Designing a minibinder against a Streptomyces DUF7848 domain-containing protein

The chemical problem at this site is how to grip a surface made largely of short, polar side chains. The target, a DUF7848 domain-containing protein from Streptomyces, presents an acidic loop, a second loop rich in hydroxyl groups, and strands with an exposed phenylalanine. Polar groups are already well served by water, so a binder that covers them has to replace the hydrogen bonds it takes away.

Target sequence: MTRSVLRFVTHRIRQHPDTDVTFEAECLNCDWTATPSTDGAAVDLDCMRHTGRTEHGGFRRVCTSFALVERAE

Starting minibinder, 92 residues: GASAKAIKKAAVKLYHEVVEEYIEALLELEQLAKKGDKAAAKKKKKALKKKFKKKLKIFKKLLKAAGSGSSAAAKQLRRFRDRFKRFLKKLQ

Folding the sequences together gives this model.
Amino acid sequence: MTRSVLRFVTHRIRQHPDTDVTFEAECLNCDWTATPSTDGAAVDLDCMRHTGRTEHGGFRRVCTSFALVERAE
Amino acid sequence: GASAKAIKKAAVKLYHEVVEEYIEALLELEQLAKKGDKAAAKKKKKALKKKFKKKLKIFKKLLKAAGSGSSAAAKQLRRFRDRFKRFLKKLQ
Repeated sequence: MTRSVLRFVTHRIRQHPDTDVTFEAECLNCDWTATPSTDGAAVDLDCMRHTGRTEHGGFRRVCTSFALVERAE
Repeated sequence: GASAKAIKKAAVKLYHEVVEEYIEALLELEQLAKKGDKAAAKKKKKALKKKFKKKLKIFKKLLKAAGSGSSAAAKQLRRFRDRFKRFLKKLQ
């Protein structure tokens, strides 16, 4: 990574404290979608069960989080 | 199915919409406060409260459709409902 110009002001990024992370998944071989959840492991398990039923192994996974960026100084 | 799965999909979508609107509004309210425009800030808060109350009613319908109890779906929907209530409190 090249740093030809210092362009960063000191900042911190974190998950917005008033929000939850959510997880979703959709099969790439049919129209099946996982039940969305705040528990990512539950979504992954749902996908594995789908594969067990269908032999479809490919999924689009989406993790949605909201960030808060604050100036550190 | 169209029952539990559809309900959770709708709930997550509505939750994302409310969070996005809340975070957007916080910046606008901060900027209005910096300008000292109390009337505009009050009007914006009132409009947000009205919108969020409508969405909370929709969320409560989804929770009712999911059934009351300790099911994983109902528990998650109650968590989102409590977040909406917290957002409304912060707009006081």

The binder begins with its first helix against target Pro36, Thr22 and Phe66, and its third helix offering positive charges to target Asp18 and Asp20. Swapped residues always belong to the binder. Every structure and every effect on binding here is a computed prediction, with nothing measured.

1. The first mutant has phenylalanine in place of both Tyr15 and His16. The tyrosine hydrogen-bonds to the backbone of target Asp20, while the histidine bonds to target Thr22 and rests against Thr64 and Phe66. Predicted affinity decreases. The binder shifts, leaving Phe15 without a steady partner and Phe16 against target Thr22, Pro36 and Ser37. The missing hydrogen bonds probably matter, though neither swap is tested alone.

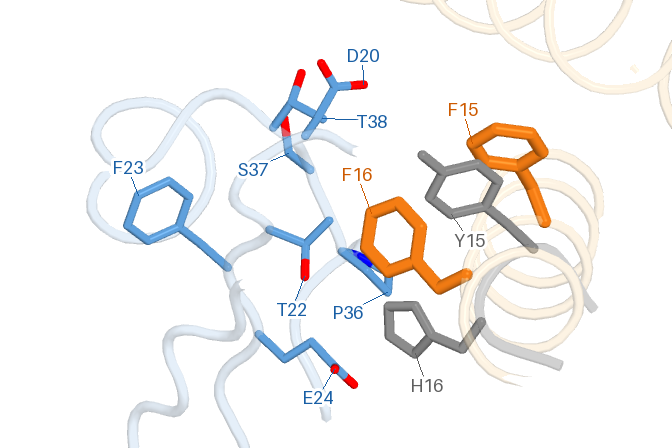
Phenylalanine in place of Tyr15 and His16 near target Asp20, Thr22 and Pro36, with old side chains gray, new ones orange and target residues blue. Only one of the repeated predictions is pictured each time, with dashes for its possible hydrogen bonds; the text follows the consensus of the predictions, so the two can differ.

2. Lysine goes in place of Arg83, which touches target Asp18 and forms a salt bridge with Asp20. Predicted affinity is about the same, so arginine stays. Lysine gives up the Asp18 contact but keeps the bridge, which apparently suffices.

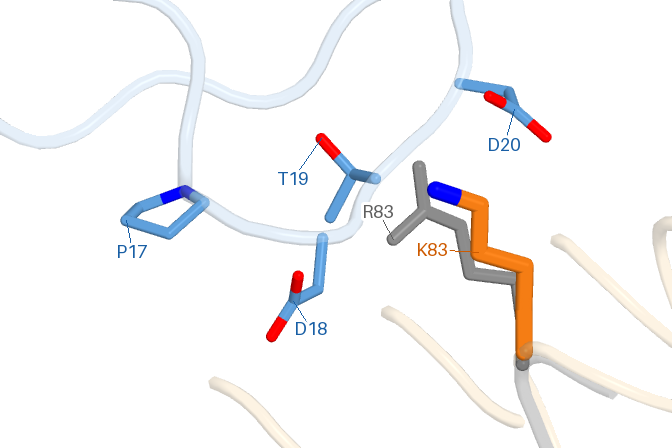
Lysine in place of Arg83, beside target Asp18 and Asp20.

3. Tryptophan in place of Ile23 enlarges a side chain that lies against target His16 and Phe66. There is little change in predicted affinity, and isoleucine is retained. The indole still meets target His16 and exchanges Phe66 for Leu68, plausibly an even trade of hydrophobic contacts.

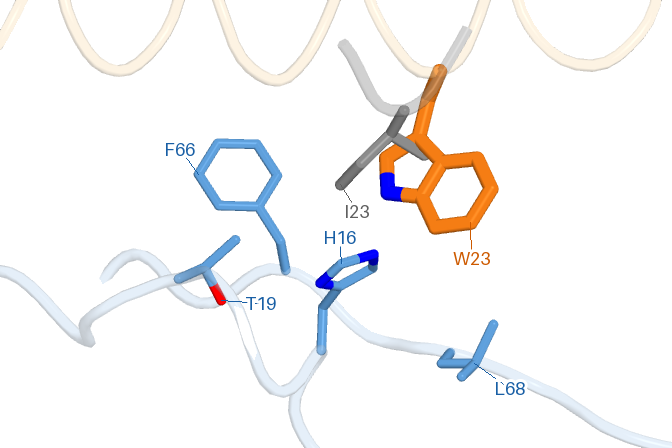
Tryptophan in place of Ile23, with target His16, Phe66 and Leu68.

4. This mutant pairs phenylalanine in place of Lys5 with glutamine in place of Val19. The lysine bonds to the backbone of target Thr33, and the valine sits against target Thr19 and Phe66. Predicted affinity decreases sharply. The binder can no longer be placed reliably, so there are no new contacts to interpret. A longer, polar residue may fit poorly beside Phe66, but either swap could be responsible.

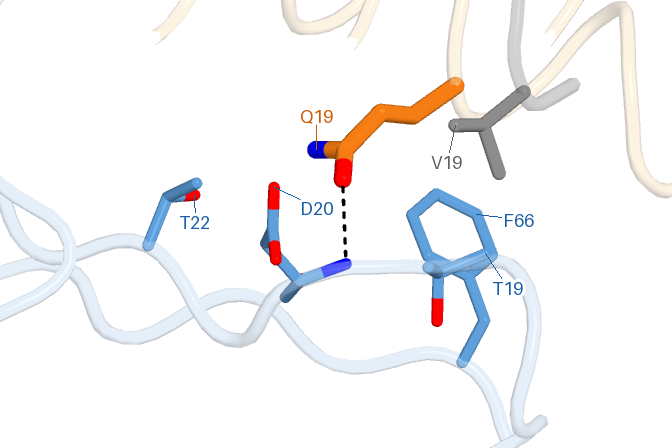
Glutamine in place of Val19, near target Thr19 and Phe66.

5. Alanine in place of Val19 trims that same contact with target Thr19 and Phe66. Predicted affinity increases, and this becomes the working design. Alanine touches only Phe66, while binder Tyr22 gains a hydrogen bond to target Asp18 and binder Arg83 settles against Asp20. The smaller side chain may let its neighbors approach the acidic loop more closely.

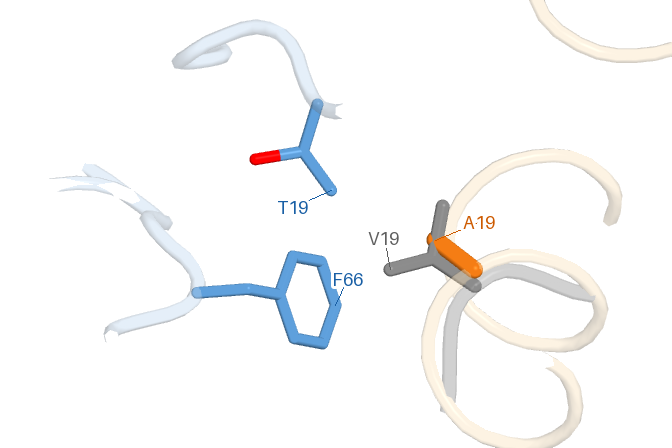
Alanine in place of Val19, with target Thr19 and Phe66.

6. Next comes tyrosine in place of Arg83, which now bonds to the backbone of target Asp18 and Thr19 besides bridging to Asp20. Predicted affinity holds steady, and the swap is set aside. Tyrosine lies along the same residues and hydrogen-bonds to Asp20, suggesting that a neutral donor can stand in for the charge.

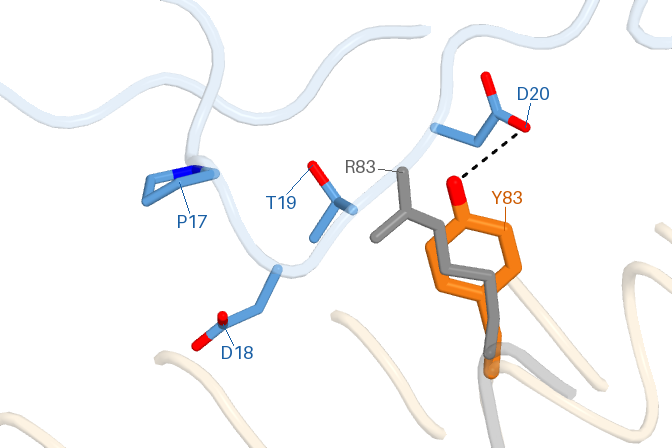
Tyrosine in place of Arg83, alongside target Asp18, Thr19 and Asp20.

7. Glutamate in place of Tyr15 accompanies valine in place of Lys90. The tyrosine contacts target Thr22 and the Asp20 backbone, and the lysine forms a salt bridge with target Asp18. The pair decreases predicted affinity. Glu15 puts a negative charge near Asp20, Val90 makes no lasting contact, and binder Tyr22 loses its bond to Asp18. Repulsion and the lost bridge could both contribute.

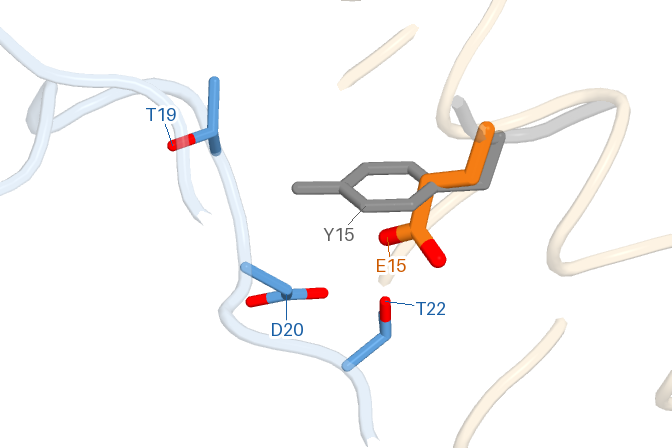
Glutamate in place of Tyr15, near target Asp20 and Thr22.

8. Glutamate in place of Lys9 reverses the charge of a residue that bonds to target Thr33 and touches Pro36. Predicted affinity barely moves, so lysine remains. Glutamate still touches Pro36, and binder Lys5 picks up a hydrogen bond to Thr33, perhaps compensating.

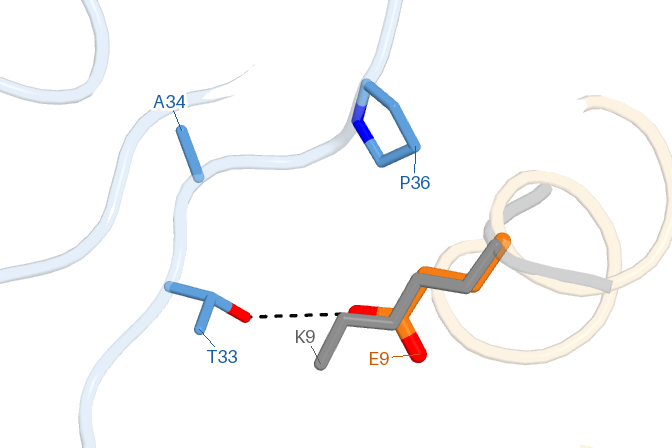
Glutamate in place of Lys9, beside target Thr33 and Pro36.

9. Glutamine goes in place of Lys8, which lies across target Thr35 and Pro36. The result is an increase in predicted affinity, and Gln8 joins Ala19 in the working design. Glutamine touches the same residues, so the contacts do not explain the gain. Possibly a neutral amide is easier to shield from water than a charge.

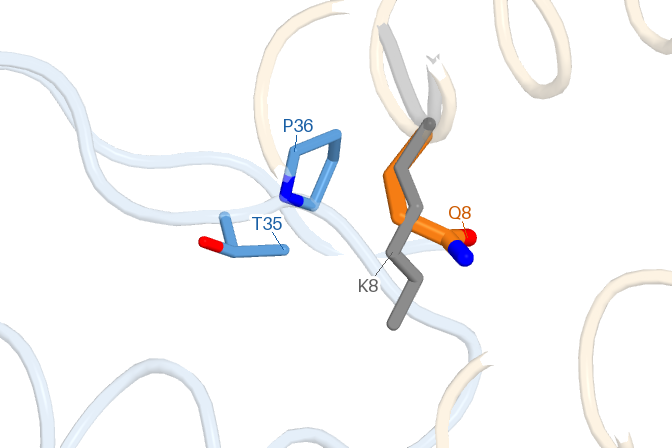
Glutamine in place of Lys8, with target Thr35 and Pro36.

10. This mutant has lysine in place of Arg86, which by now only grazes target Asp18. Predicted affinity is essentially unchanged, and arginine is kept. Lysine finds no steady partner, but there was probably little to lose.

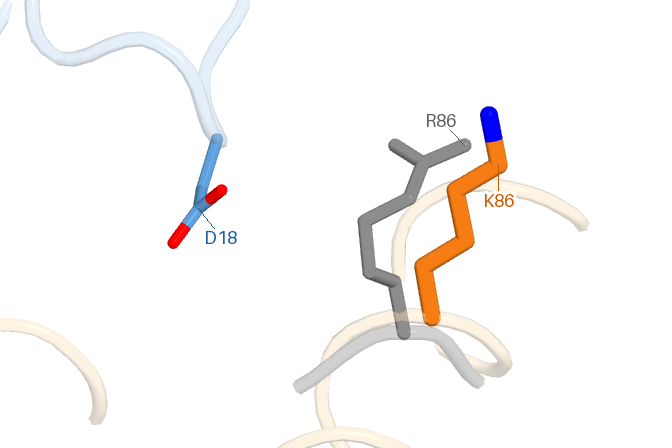
Lysine in place of Arg86, near target Asp18.

11. Valine in place of Gln76 comes with proline in place of Phe80. The glutamine bonds to the backbone of target Pro36 and Thr38 and touches Ser37, while the ring covers target Thr22 and Thr38. Predicted affinity stays level, and neither swap is adopted. Val76 meets Ser37, Pro80 meets Thr38, and the binder's first helix sheds some contacts. Those losses, and proline's tendency to disturb helices, leave the tolerance unexplained.

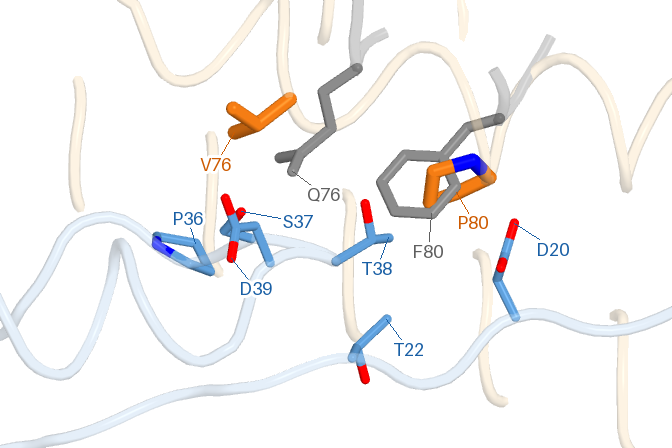
Valine in place of Gln76 and proline in place of Phe80, near target Thr22, Ser37 and Thr38.

12. Glutamate is tried in place of Ala19, whose methyl group rests on target Phe66. A large decrease in predicted affinity follows, with no dependable binding geometry. The likely trouble is a larger, charged group forced between an aromatic ring and an already acidic loop.

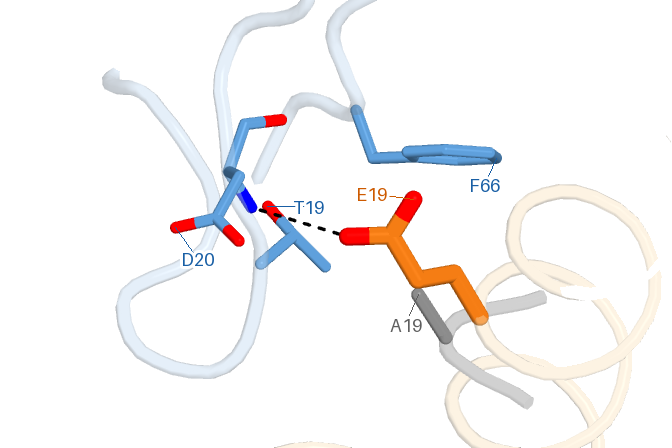
Glutamate in place of Ala19, with target Thr19, Asp20 and Phe66.

13. Phenylalanine in place of Gln8 brings a ring to the contact with target Thr35 and Pro36. Predicted affinity decreases. The ring touches both residues, and the only contact lost is between binder Gln76 and target Ser37. That explains little, though this polar edge may simply suit an amide better.

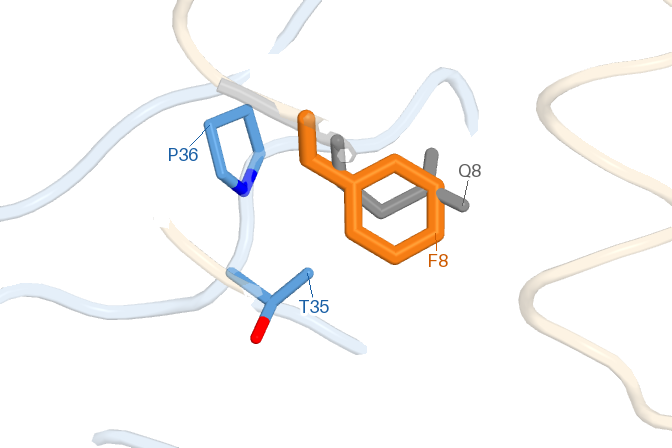
Phenylalanine in place of Gln8, beside target Thr35 and Pro36.

14. Methionine in place of Ala19 is combined with lysine in place of Arg79. The alanine touches target Phe66, and the arginine forms a salt bridge with target Asp20. Together they decrease predicted affinity. Met19 reaches target Thr19 as well as Phe66, as valine did, while Lys79 leaves Asp20 to bond with target Thr38. Renewed bulk, the broken bridge or both may be the cause.

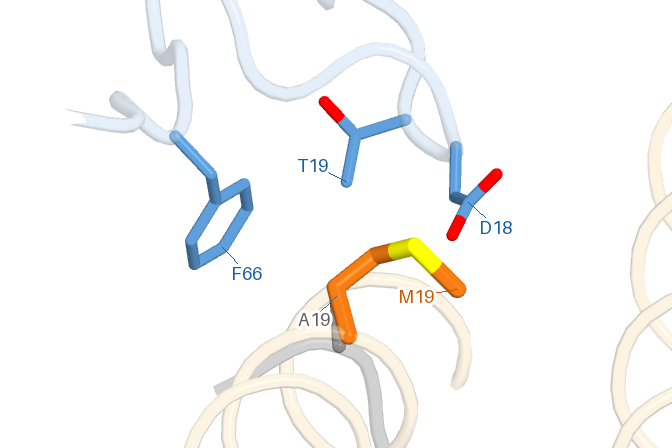
Methionine in place of Ala19, near target Thr19 and Phe66.

15. Here tyrosine stands in place of Lys5 and leucine in place of Lys9. Both lysines hydrogen-bond to target Thr33, and they touch Thr35 and Pro36 respectively. Predicted affinity goes down. Tyr5 bonds to Thr33 and spreads over target Ala34 through Pro36, while Leu9 keeps only Pro36. The contacts offer no clear cause, since position 9 gave up its hydrogen bond harmlessly in mutant 8.

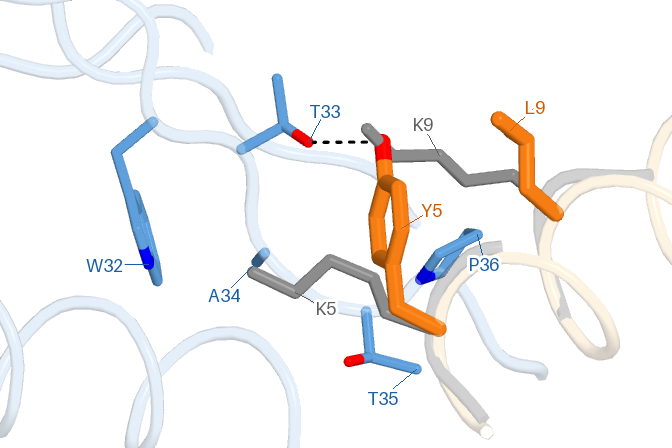
Tyrosine in place of Lys5 and leucine in place of Lys9, along target Thr33 through Pro36.

16. Arginine in place of Phe80 puts a charge where the ring covers target Thr22 and Thr38. No real change in predicted affinity results, and phenylalanine stays. Arg80 bonds to Thr22 and bridges to target Asp20, but binder Arg79 loses its own bridge there. One arginine seems merely to displace the other.

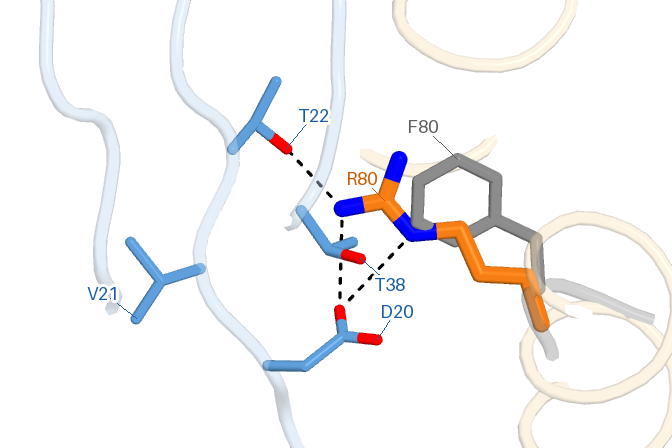
Arginine in place of Phe80, with target Asp20, Thr22 and Thr38.

17. This mutant carries arginine in place of Ala72, which has no steady target contact, and leucine in place of Gln76, which bonds to the backbone of target Pro36 and Thr38. Predicted affinity increases, and both swaps enter the working design. Arg72 bonds to the backbone of target Thr35, lies against Ser37 and Ala42, and forms a salt bridge with Asp46. Leu76 covers target Pro36 and Ser37, while binder Lys9 lets go. Reaching the target's helix plausibly helps, but the gain belongs to the pair.

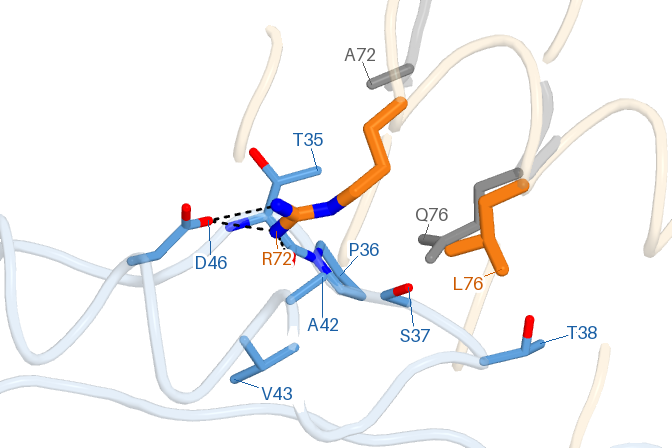
Arginine in place of Ala72 and leucine in place of Gln76 near target Thr35, Pro36, Ser37 and Asp46, with the old binder laid onto the new pose.

18. Alanine in place of Leu76 shortens the side chain covering target Pro36 and Ser37. This decreases predicted affinity. Alanine scarcely reaches either residue, and a regained contact between binder Phe80 and target Thr38 does not make up the difference. Leucine's nonpolar bulk therefore appears useful in its own right.

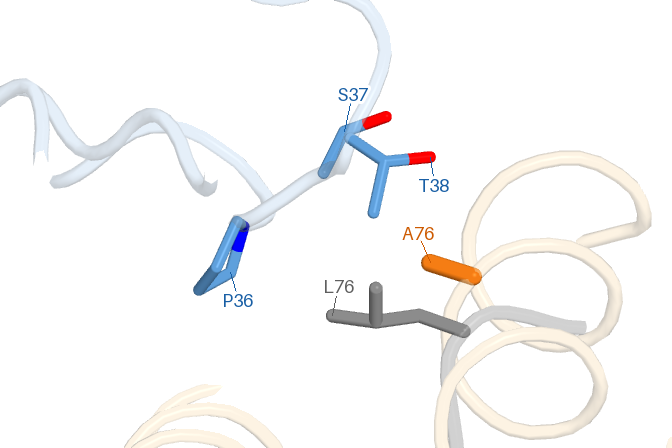
Alanine in place of Leu76, beside target Pro36 and Ser37.

19. Lysine in place of Arg72 is paired with valine in place of Phe87. The arginine spans target Thr35, Ser37, Ala42 and Asp46, and the ring leans on target Asp18. Predicted affinity decreases. Lys72 keeps the Asp46 bridge but loses the backbone bond to Thr35 and sits near the like charge of target Arg49. Val87 has no steady contact, so either swap could account for the drop.

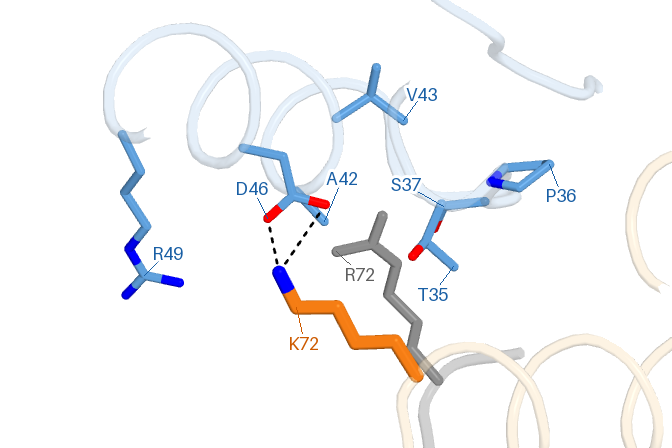
Lysine in place of Arg72, with target Thr35, Asp46 and Arg49.

The best design overall is mutant 17, with glutamine in place of Lys8, alanine in place of Val19, arginine in place of Ala72 and leucine in place of Gln76. Its predicted affinity is far above that of the starting design, and its interface is modelled with confidence.

Final sequence: GASAKAIQKAAVKLYHEVAEEYIEALLELEQLAKKGDKAAAKKKKKALKKKFKKKLKIFKKLLKAAGSGSSRAAKLLRRFRDRFKRFLKKLQ

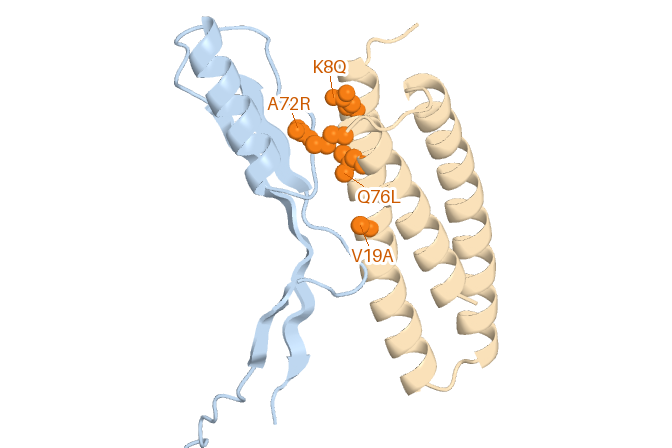
The whole final complex, with the target pale blue, the binder pale orange and the side chains that differ from the start as orange spheres.

The predictions favor a binder that engages both target loops while fitting closely over Phe66. On the binder's first helix, that means a small residue at position 19, where alanine beats valine, and glutamine at position 8 over lysine or phenylalanine. Binder Tyr15, His16 and Tyr22 supply hydrogen bonds to target Asp20, Thr22 and Asp18 respectively, and position 23 accepts either isoleucine or tryptophan as a hydrophobic contact.

On the third helix, the favored arrangement has leucine at 76 over target Pro36 and Ser37, and arginine at 72 reaching target Asp46, although that arginine is never tested alone. Binder Arg79, Arg83 and Lys90 pair with the acidic loop, and Phe87 rests against it. Position 83 accepts other hydrogen-bond donors, and positions 9, 80 and 86 show some latitude.

The clearest things to avoid for predicted affinity are glutamate at 19 and shrinking 76 to alanine. Paired swaps also argue, less directly, against long side chains at 19, an acid at 15 facing target Asp20, and stripping the polar groups from binder positions 15 and 16.